# Nanobody mutations at the interface with a HigA2-like protein

The target is a HigA2-like helix-turn-helix domain-containing protein from Glomeromycetes.

Target sequence: MEKVIKRMTRPGYRRINQGLLPNATTEEKLKYQLCQNISRHTRENNLAEKELGKKLGIDQVKVEYILFAHINKLILGELVAYVDNLHIPLEIKISSQDGRPETTPHRTH

Starting nanobody, numbered sequentially: QVQLQESGGGLVQPGGSLRLSCAASGSIFSKFILGWYRQDPGKGRELVALISTQGLKLYAGSVKGRFTISRDNAKNTVYLEMSSLKPEDTAVYYCNALIIRGPNDNIDFWGQGTQVTVSS

Structure prediction before any mutation:
């Protein structure tokens, strides 16, 4: 597969929503689904992007990568940590998109 | 420094079961996001399962309904219960432990791997 060369030539690049390619790996699909869950949570709770960054302890570049699904700039583990920190319910998008019901978490804090 | 040691791999017939374990030494295990990855020769490492610090579990679609990840923080151990094994599950399985210390400040640790071979 040949490289696709993309150039960052404009300040708005990070705010262009990235879709999944047809040959996305399992990890890429999961990252995308977690980004969508975080974006939905942000909208449902009326969090400004700056407030999301403060809540997660990340800069606004990373916030934009999450909200616009730049999954090649993100690792799966950090997205899972963000979902934990935001207390997104287990039975919503993550269980459905993974195709498997999640067990109740052992931790209660 | 964290060291991870996988065990439980081996040769099994199709339809069989195995339980992989990964024990950690010298660290606070409860702070890790834990994962199992696997690798075929000549290919990249692929995610099998992941468990968060709060118990959120994620699975590759190819193992759904057949594999279960769990953690025992008192024993500093993560497990992968594997059932209904298929020849395509043949791979070296690696344990991964990740701690996020801050923005772009992630540290992960890998075990040396354990071979799983599914063949008649």

All structures and binding outcomes described here come from computation, not from experiment.

## CDR2 and the surface around target D84

Round 1 applies Q54L/K57T/N106S to the starting binder, the initial incumbent. In CDR2, Q54 rests against target D84 and K57 grazes target T103; in CDR3, N106 grazes target I75. Predicted binding is essentially unchanged, so the incumbent stays. The pose shifts, but L54 and S106 keep similar contacts and T57 gives up only a marginal one.

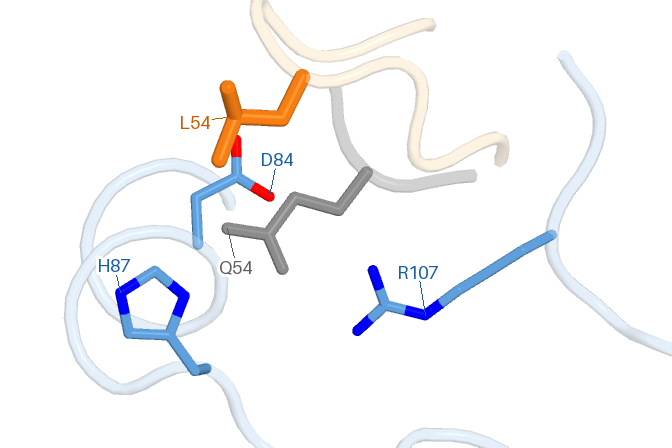
Q54L near target D84, H87 and R107, with the old side chain gray, the new one orange and target residues blue. Throughout, dashed lines are the polar contacts of just the one model drawn; the description keeps to bonds found in a majority of the models.

Round 2 tests Q54K/L98N/N106S, revisiting the residues beside target D84 and I75 and replacing a CDR3 leucine that lies against target G77. Predicted binding is stronger, and the variant becomes the incumbent. K54 adds a hydrogen bond to the backbone of target D84. In a shifted pose, the backbone of binder N104 bonds to target E78, while binder L47 and P103 lose their packing on target L76 and I58. The new bonds, and a positive charge near an aspartate, may outweigh those losses, although no mutation is isolated.

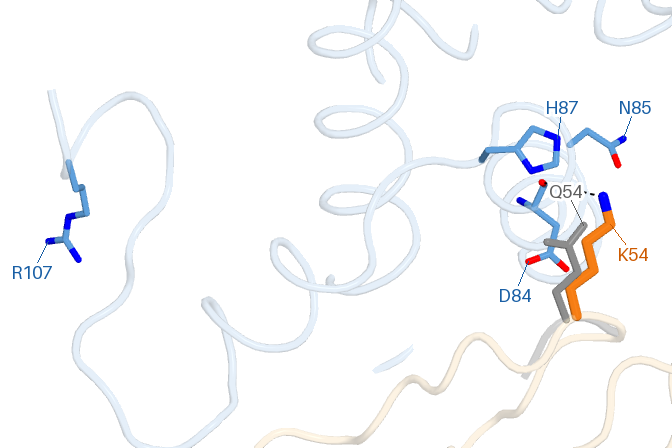
Q54K with target D84, N85, H87 and R107.

Round 3 introduces K54D/I100T/N104R. Binder K54 bonds to target D84, I100 covers target G77 and E78, and N104 bonds to target K62 and E78. Predicted affinity falls sharply. No reliable pose emerges, but charge repulsion is plausible, since D54 would face target D84 and R104 would approach target K62.

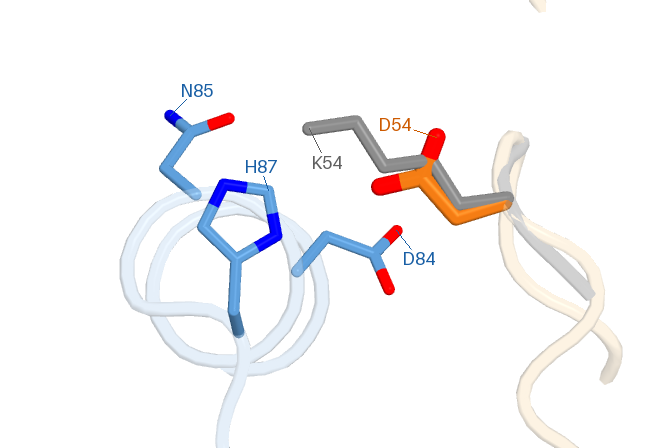
K54D superposed on the incumbent's pose, near target D84, N85 and H87.

## The nonpolar contacts of CDR1 and CDR2

In round 4, I33D/L58V/N104W alters the CDR1 residue lying on target G77 and V80, the CDR2 residue against target L30 and L34, and the CDR3 partner of target K62 and E78. The modelled interface deteriorates severely, leaving the binder's placement uncertain. A charge on a nonpolar patch, a shortened hydrophobic contact and a bulky ring at a polar site could each contribute.

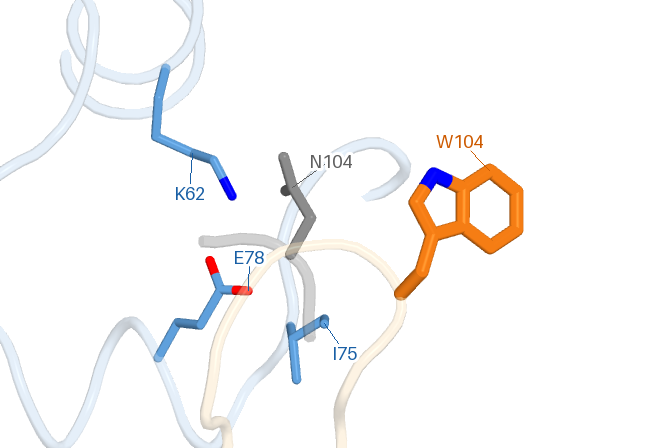
N104W placed on the incumbent's pose, beside target K62, I75 and E78.

Round 5 combines S52D/L56R/K57S/N98D. Binder S52 hydrogen-bonds to target D84 and L56 contacts target V83 and L90, while K57 and N98 skim target L90 and G77, respectively. Predicted binding is much weaker, and no dependable complex forms. D52 would replace a hydrogen bond with a pair of like charges, and R56 would bring a charge to nonpolar neighbours.

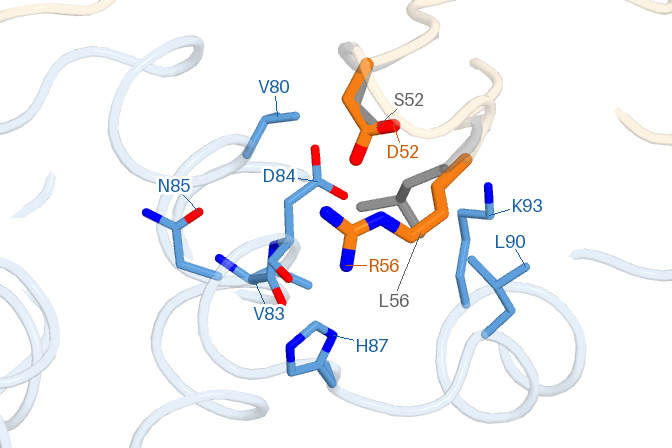
L56R and S52D overlaid on the incumbent's pose, with target V80, V83, D84 and L90.

Round 6 makes L56Y/I100T/N104D, changing the residues that meet target V83 and L90, G77 and E78, and K62 and E78, respectively. The modelled interaction gets far weaker. Without a trustworthy pose the cause is uncertain, although tyrosine may fit the leucine site poorly and threonine offers less nonpolar surface than isoleucine.

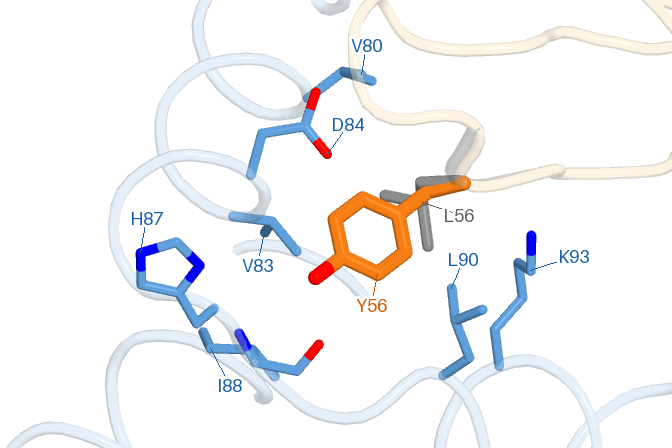
L56Y on the incumbent's pose, among target V83, D84, I88 and L90.

The mutations in round 7 are I33K/L58S/Y59F. Binder I33 sits on target G77 and V80, L58 on target L30 and L34, and Y59 just reaches target L30. Predicted binding is greatly reduced, and the pose is unresolved. Turning hydrophobic contact residues polar seems a likelier cause than removing a peripheral hydroxyl.

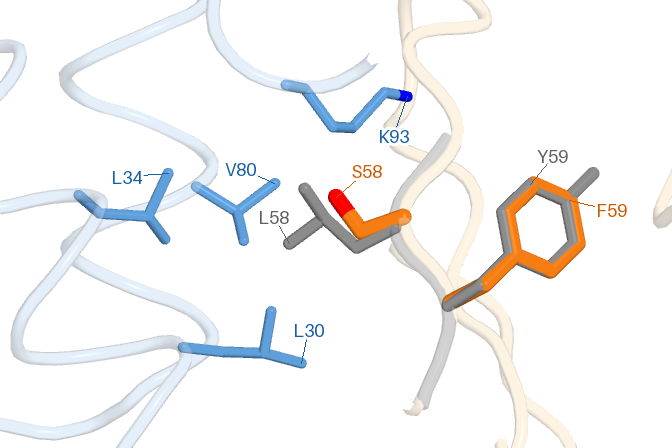
L58S and Y59F superposed on the incumbent's pose, near target L30, L34 and V80.

Round 8 tries I33V/K57Y/Y59K/S106G. Apart from I33, on target G77 and V80, the replaced residues make only glancing contact, with target L90, L30 and I75. Predicted affinity drops steeply, with no convincing placement of the binder. Even trimming I33 may be costly, but the other mutations could equally disturb the loops.

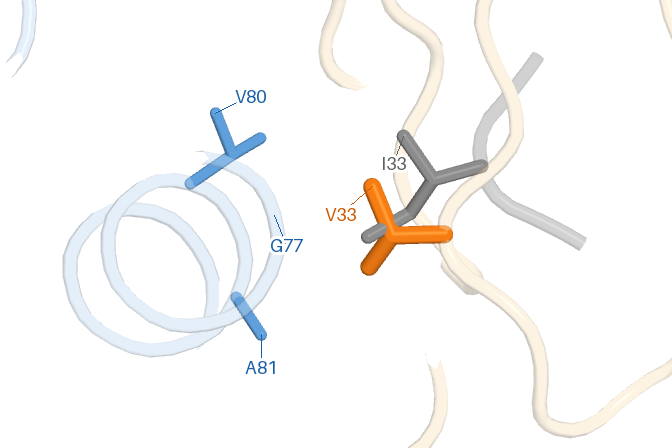
I33V with target G77, V80 and A81.

Round 9 brings L58F/I99L/N104G. Binder L58 lies against target L30 and L34, I99 has no persistent contact, and N104 bonds to target K62 and E78. The modelled interface improves, and all three mutations pass into the incumbent. F58 keeps both target leucines and also reaches target I94, suggesting that a ring fills this hydrophobic patch better. G104 loses the bond to target K62 but retains the backbone bond to target E78, which needs no side chain.

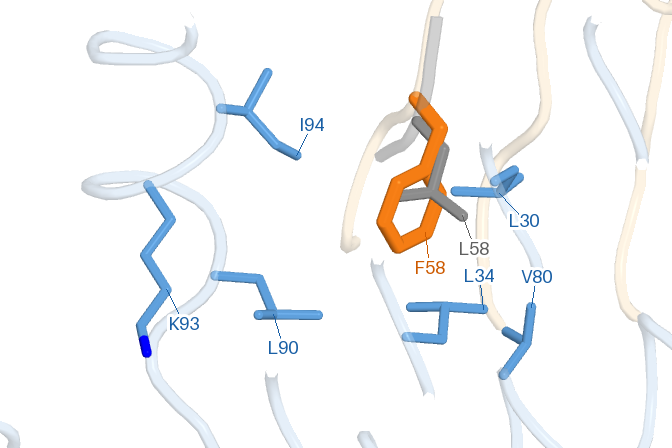
L58F among target L30, L34, L90 and I94.

## CDR3 and the surface around target E78

Round 10 examines I33L/I100R/G102E. Both isoleucines touch target G77, with I33 also on target V80 and I100 on target E78, which binder G102 brushes. Predicted binding is far weaker. L33 and R100 keep target V80 and E78, respectively, but both leave target G77, and E102 makes no lasting contact. Binder L50 and S106 lose packing on target V80 and I75, although binder K64 gains target K93. A poorer fit over the target glycine may outweigh any attraction between arginine and glutamate.

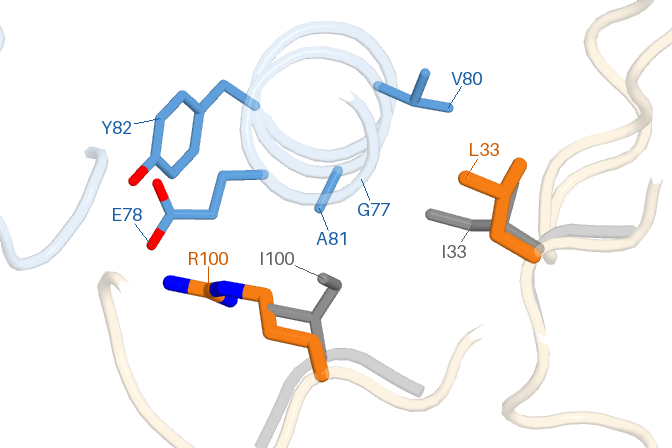
I100R and I33L with target G77, E78, V80 and A81.

In round 11, K54N/F58M/S106L replaces the lysine bonded to target D84, the ring on target L30, L34 and I94, and the serine now against target I75. The modelled interaction weakens greatly. The pose shifts, N54 touches target D84 without a hydrogen bond, and M58 contacts target L30 and V80. L106 stays on target I75, but binder G104 loses its bond to target E78. Lost hydrogen bonds and lost aromatic packing probably both matter.

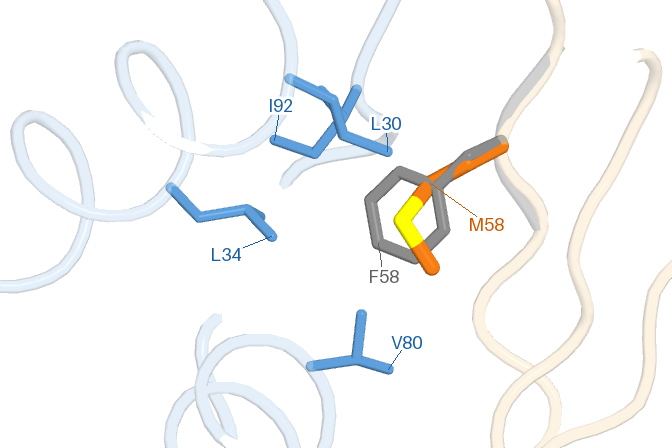
F58M near target L30, L34, V80 and I92, with the old binder superposed on the new pose.

Round 12 introduces F32L/T53V/G104S/D105N. Binder F32 has no stable contact, T53 bonds to target D84 through backbone and side chain, G104 bonds through its backbone to target E78, and D105 grazes that same glutamate. Predicted affinity rises, making this the incumbent. S104 restores a hydrogen bond to target K62 and keeps the backbone bond. V53 retains its backbone bond to target D84, while binder K54 gains one to that residue and also bonds to target H87. L32 remains out of contact, N105 skims target I75, and binder I100 and S106 lose packing on target E78 and I75. The added bonds, and the removal of an acid near target E78, could together explain the gain.

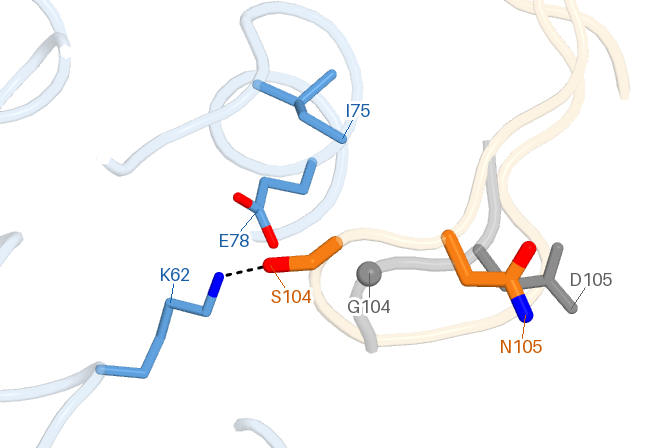
G104S and D105N beside target K62, I75 and E78.

Round 13 tests S52G/F58L/N98H/S104D. Binder S52 bonds to target D84, F58 now covers target L30, L34 and L90, N98 grazes target G77, and S104 bonds to target K62 and E78. The modelled interface deteriorates sharply. In a shifted pose, G52 lacks the hydrogen bond and L58 misses target L90. D104 forms a salt bridge with target K62 but lies close to target E78, whose like charge may cancel the benefit. Binder L47 and P103 also lose contacts, and new packing by H98 and L56 apparently does not compensate.

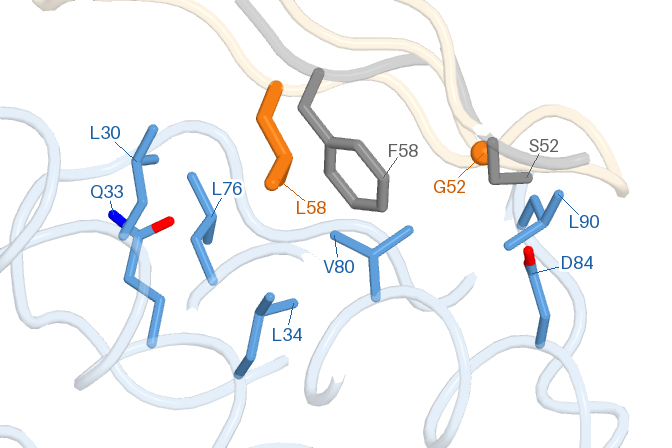
F58L and S52G with target L30, L34, V80, D84 and L90.

## The CDR2 turn and target V83 to L90

Round 14 applies K54S/L56V/I100L. Binder K54 bonds to target D84 and H87, L56 now lightly touches target V83, D84, I88 and L90, and I100 rests on target G77 and A81. Predicted binding is reduced. S54 still bonds to target D84 but not H87, V56 settles on target L90, and L100 exchanges target A81 for E78. Losing the lysine's reach and charge is one possible cause.

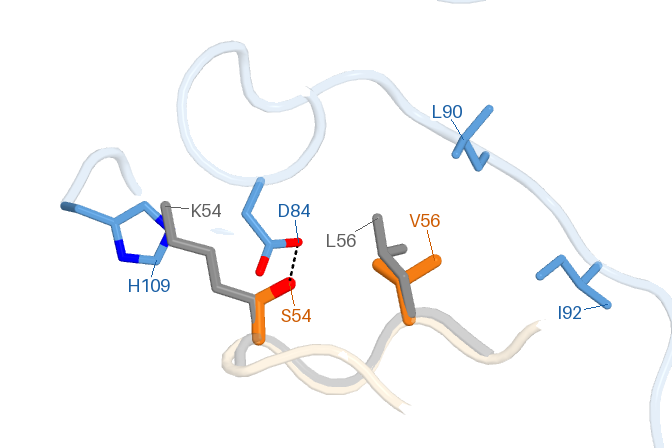
K54S and L56V near target D84, L90 and I92, with the old binder overlaid on the new pose.

Round 15 combines S52D/K54R/I100L/S104D. The outgoing S52 and K54 hold target D84, I100 covers target G77 and A81, and S104 links target K62 and E78. Predicted affinity falls a long way, and no credible pose is found. The new aspartates would sit near target D84 and E78, so repulsion is a reasonable inference.

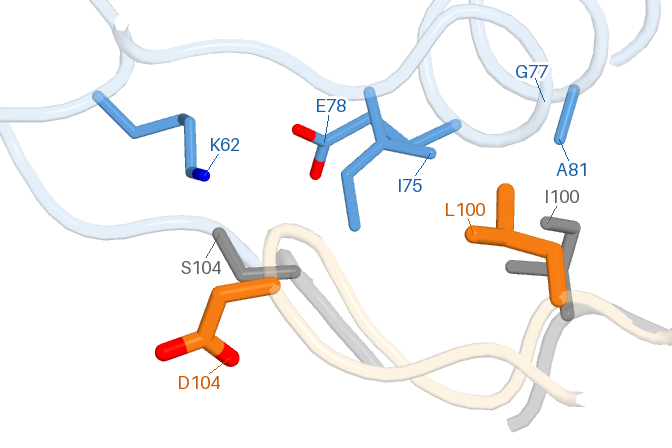
S104D and I100L on the incumbent's pose, with target K62, G77, E78 and A81.

In round 16, I33L/S52Y/K54R/L56R changes the isoleucine on target G77 and V80, the serine and lysine bonded to target D84, and the leucine near target V83 and L90. Predicted binding is much weaker, with the complex poorly defined. Enlarging several residues in one tight turn may crowd it away from target D84.

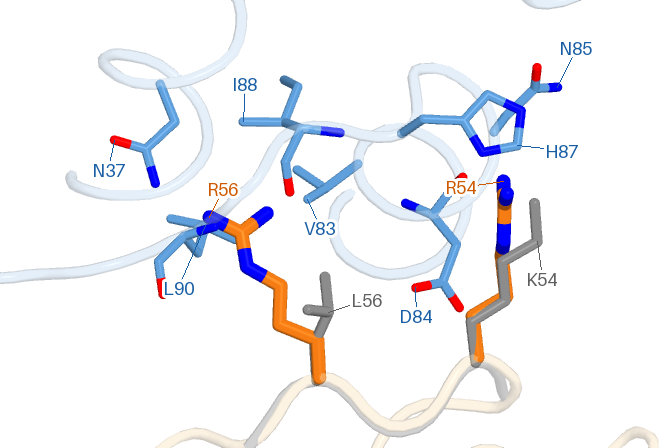
L56R and K54R placed on the incumbent's pose, near target V83, D84, H87 and L90.

Round 17 makes L56F/S104N/N105Y. Binder L56 skirts target V83, D84, I88 and L90, S104 bonds to target K62 and E78, and N105 brushes target I75. The modelled interaction gets far weaker, and the pose is uncertain. Earlier incumbents accommodate N104, so suspicion falls more on the aromatic rings, though no contacts are available to confirm it.

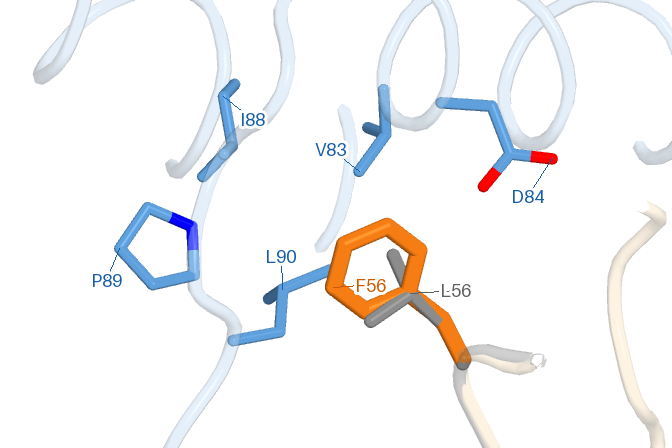
L56F superposed on the incumbent's pose, among target V83, I88, P89 and L90.

Round 18 tries V53I/L56S/S104I. The backbone of binder V53 bonds to target D84, L56 borders target V83 and L90, and S104 engages target K62 and E78. Predicted binding is greatly reduced, without a reliable pose. An isoleucine side chain cannot hydrogen-bond to target K62, and S56 removes nonpolar surface; either could contribute.

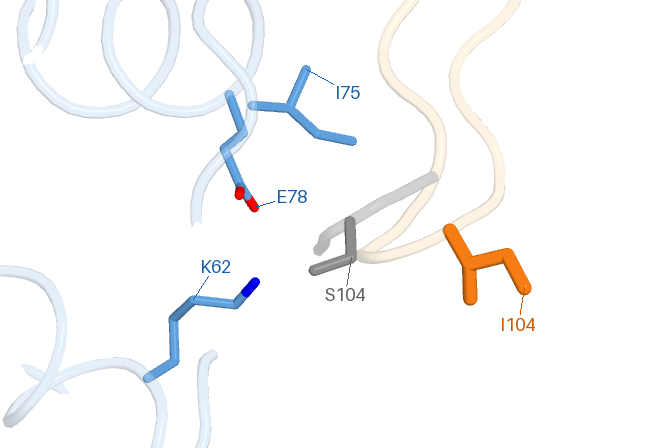
S104I overlaid on the incumbent's pose, beside target K62, I75 and E78.

## The whole interface

The best design is the incumbent from round 12, which accumulates the mutations of rounds 2, 9 and 12. It differs from the start by F32L/T53V/Q54K/L58F/L98N/I99L/N104S/D105N/N106S. Its predicted binding is far stronger than the starting binder's, and its interface is modelled with confidence.

Final sequence: QVQLQESGGGLVQPGGSLRLSCAASGSIFSKLILGWYRQDPGKGRELVALISVKGLKFYAGSVKGRFTISRDNAKNTVYLEMSSLKPEDTAVYYCNANLIRGPSNSIDFWGQGTQVTVSS

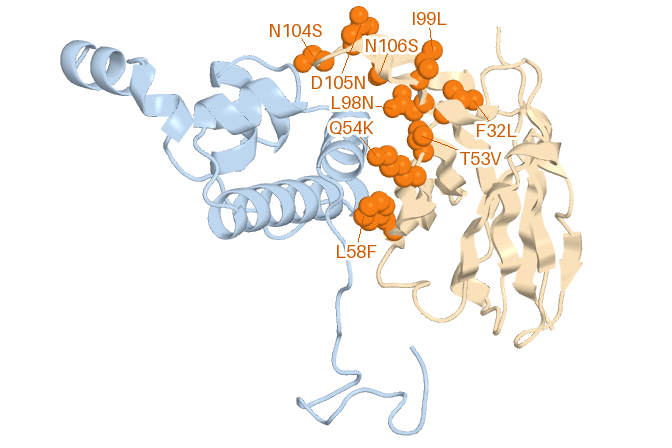
The final complex, with the target pale blue, the binder pale orange and side chains that differ from the start as orange spheres.

Because every round changes several residues, preferences at single positions remain inferences. The predictions favor a CDR2 turn hydrogen-bonded to target D84, using a small hydroxyl side chain at binder position 52, the backbone at 53, and a lysine at 54 that also reaches target H87. At binder position 104 they favor a small, uncharged residue whose backbone bonds to target E78; serine also engages target K62.

For nonpolar packing, the predictions favor phenylalanine at binder position 58, against target L30, L34 and L90, and isoleucines at 33 and 100, over the target helix bearing G77, V80 and A81. Binder L47, L50 and P103 add supporting contacts. Leucine is the safest choice at 56, since every variant that replaces it has weaker predicted binding.

The predictions disfavor acidic side chains near target D84 or E78, even where a salt bridge is available. They also argue against charged residues at binder positions 33 and 100, smaller or polar ones at 58, and bulky ones at 52, 56 and 104.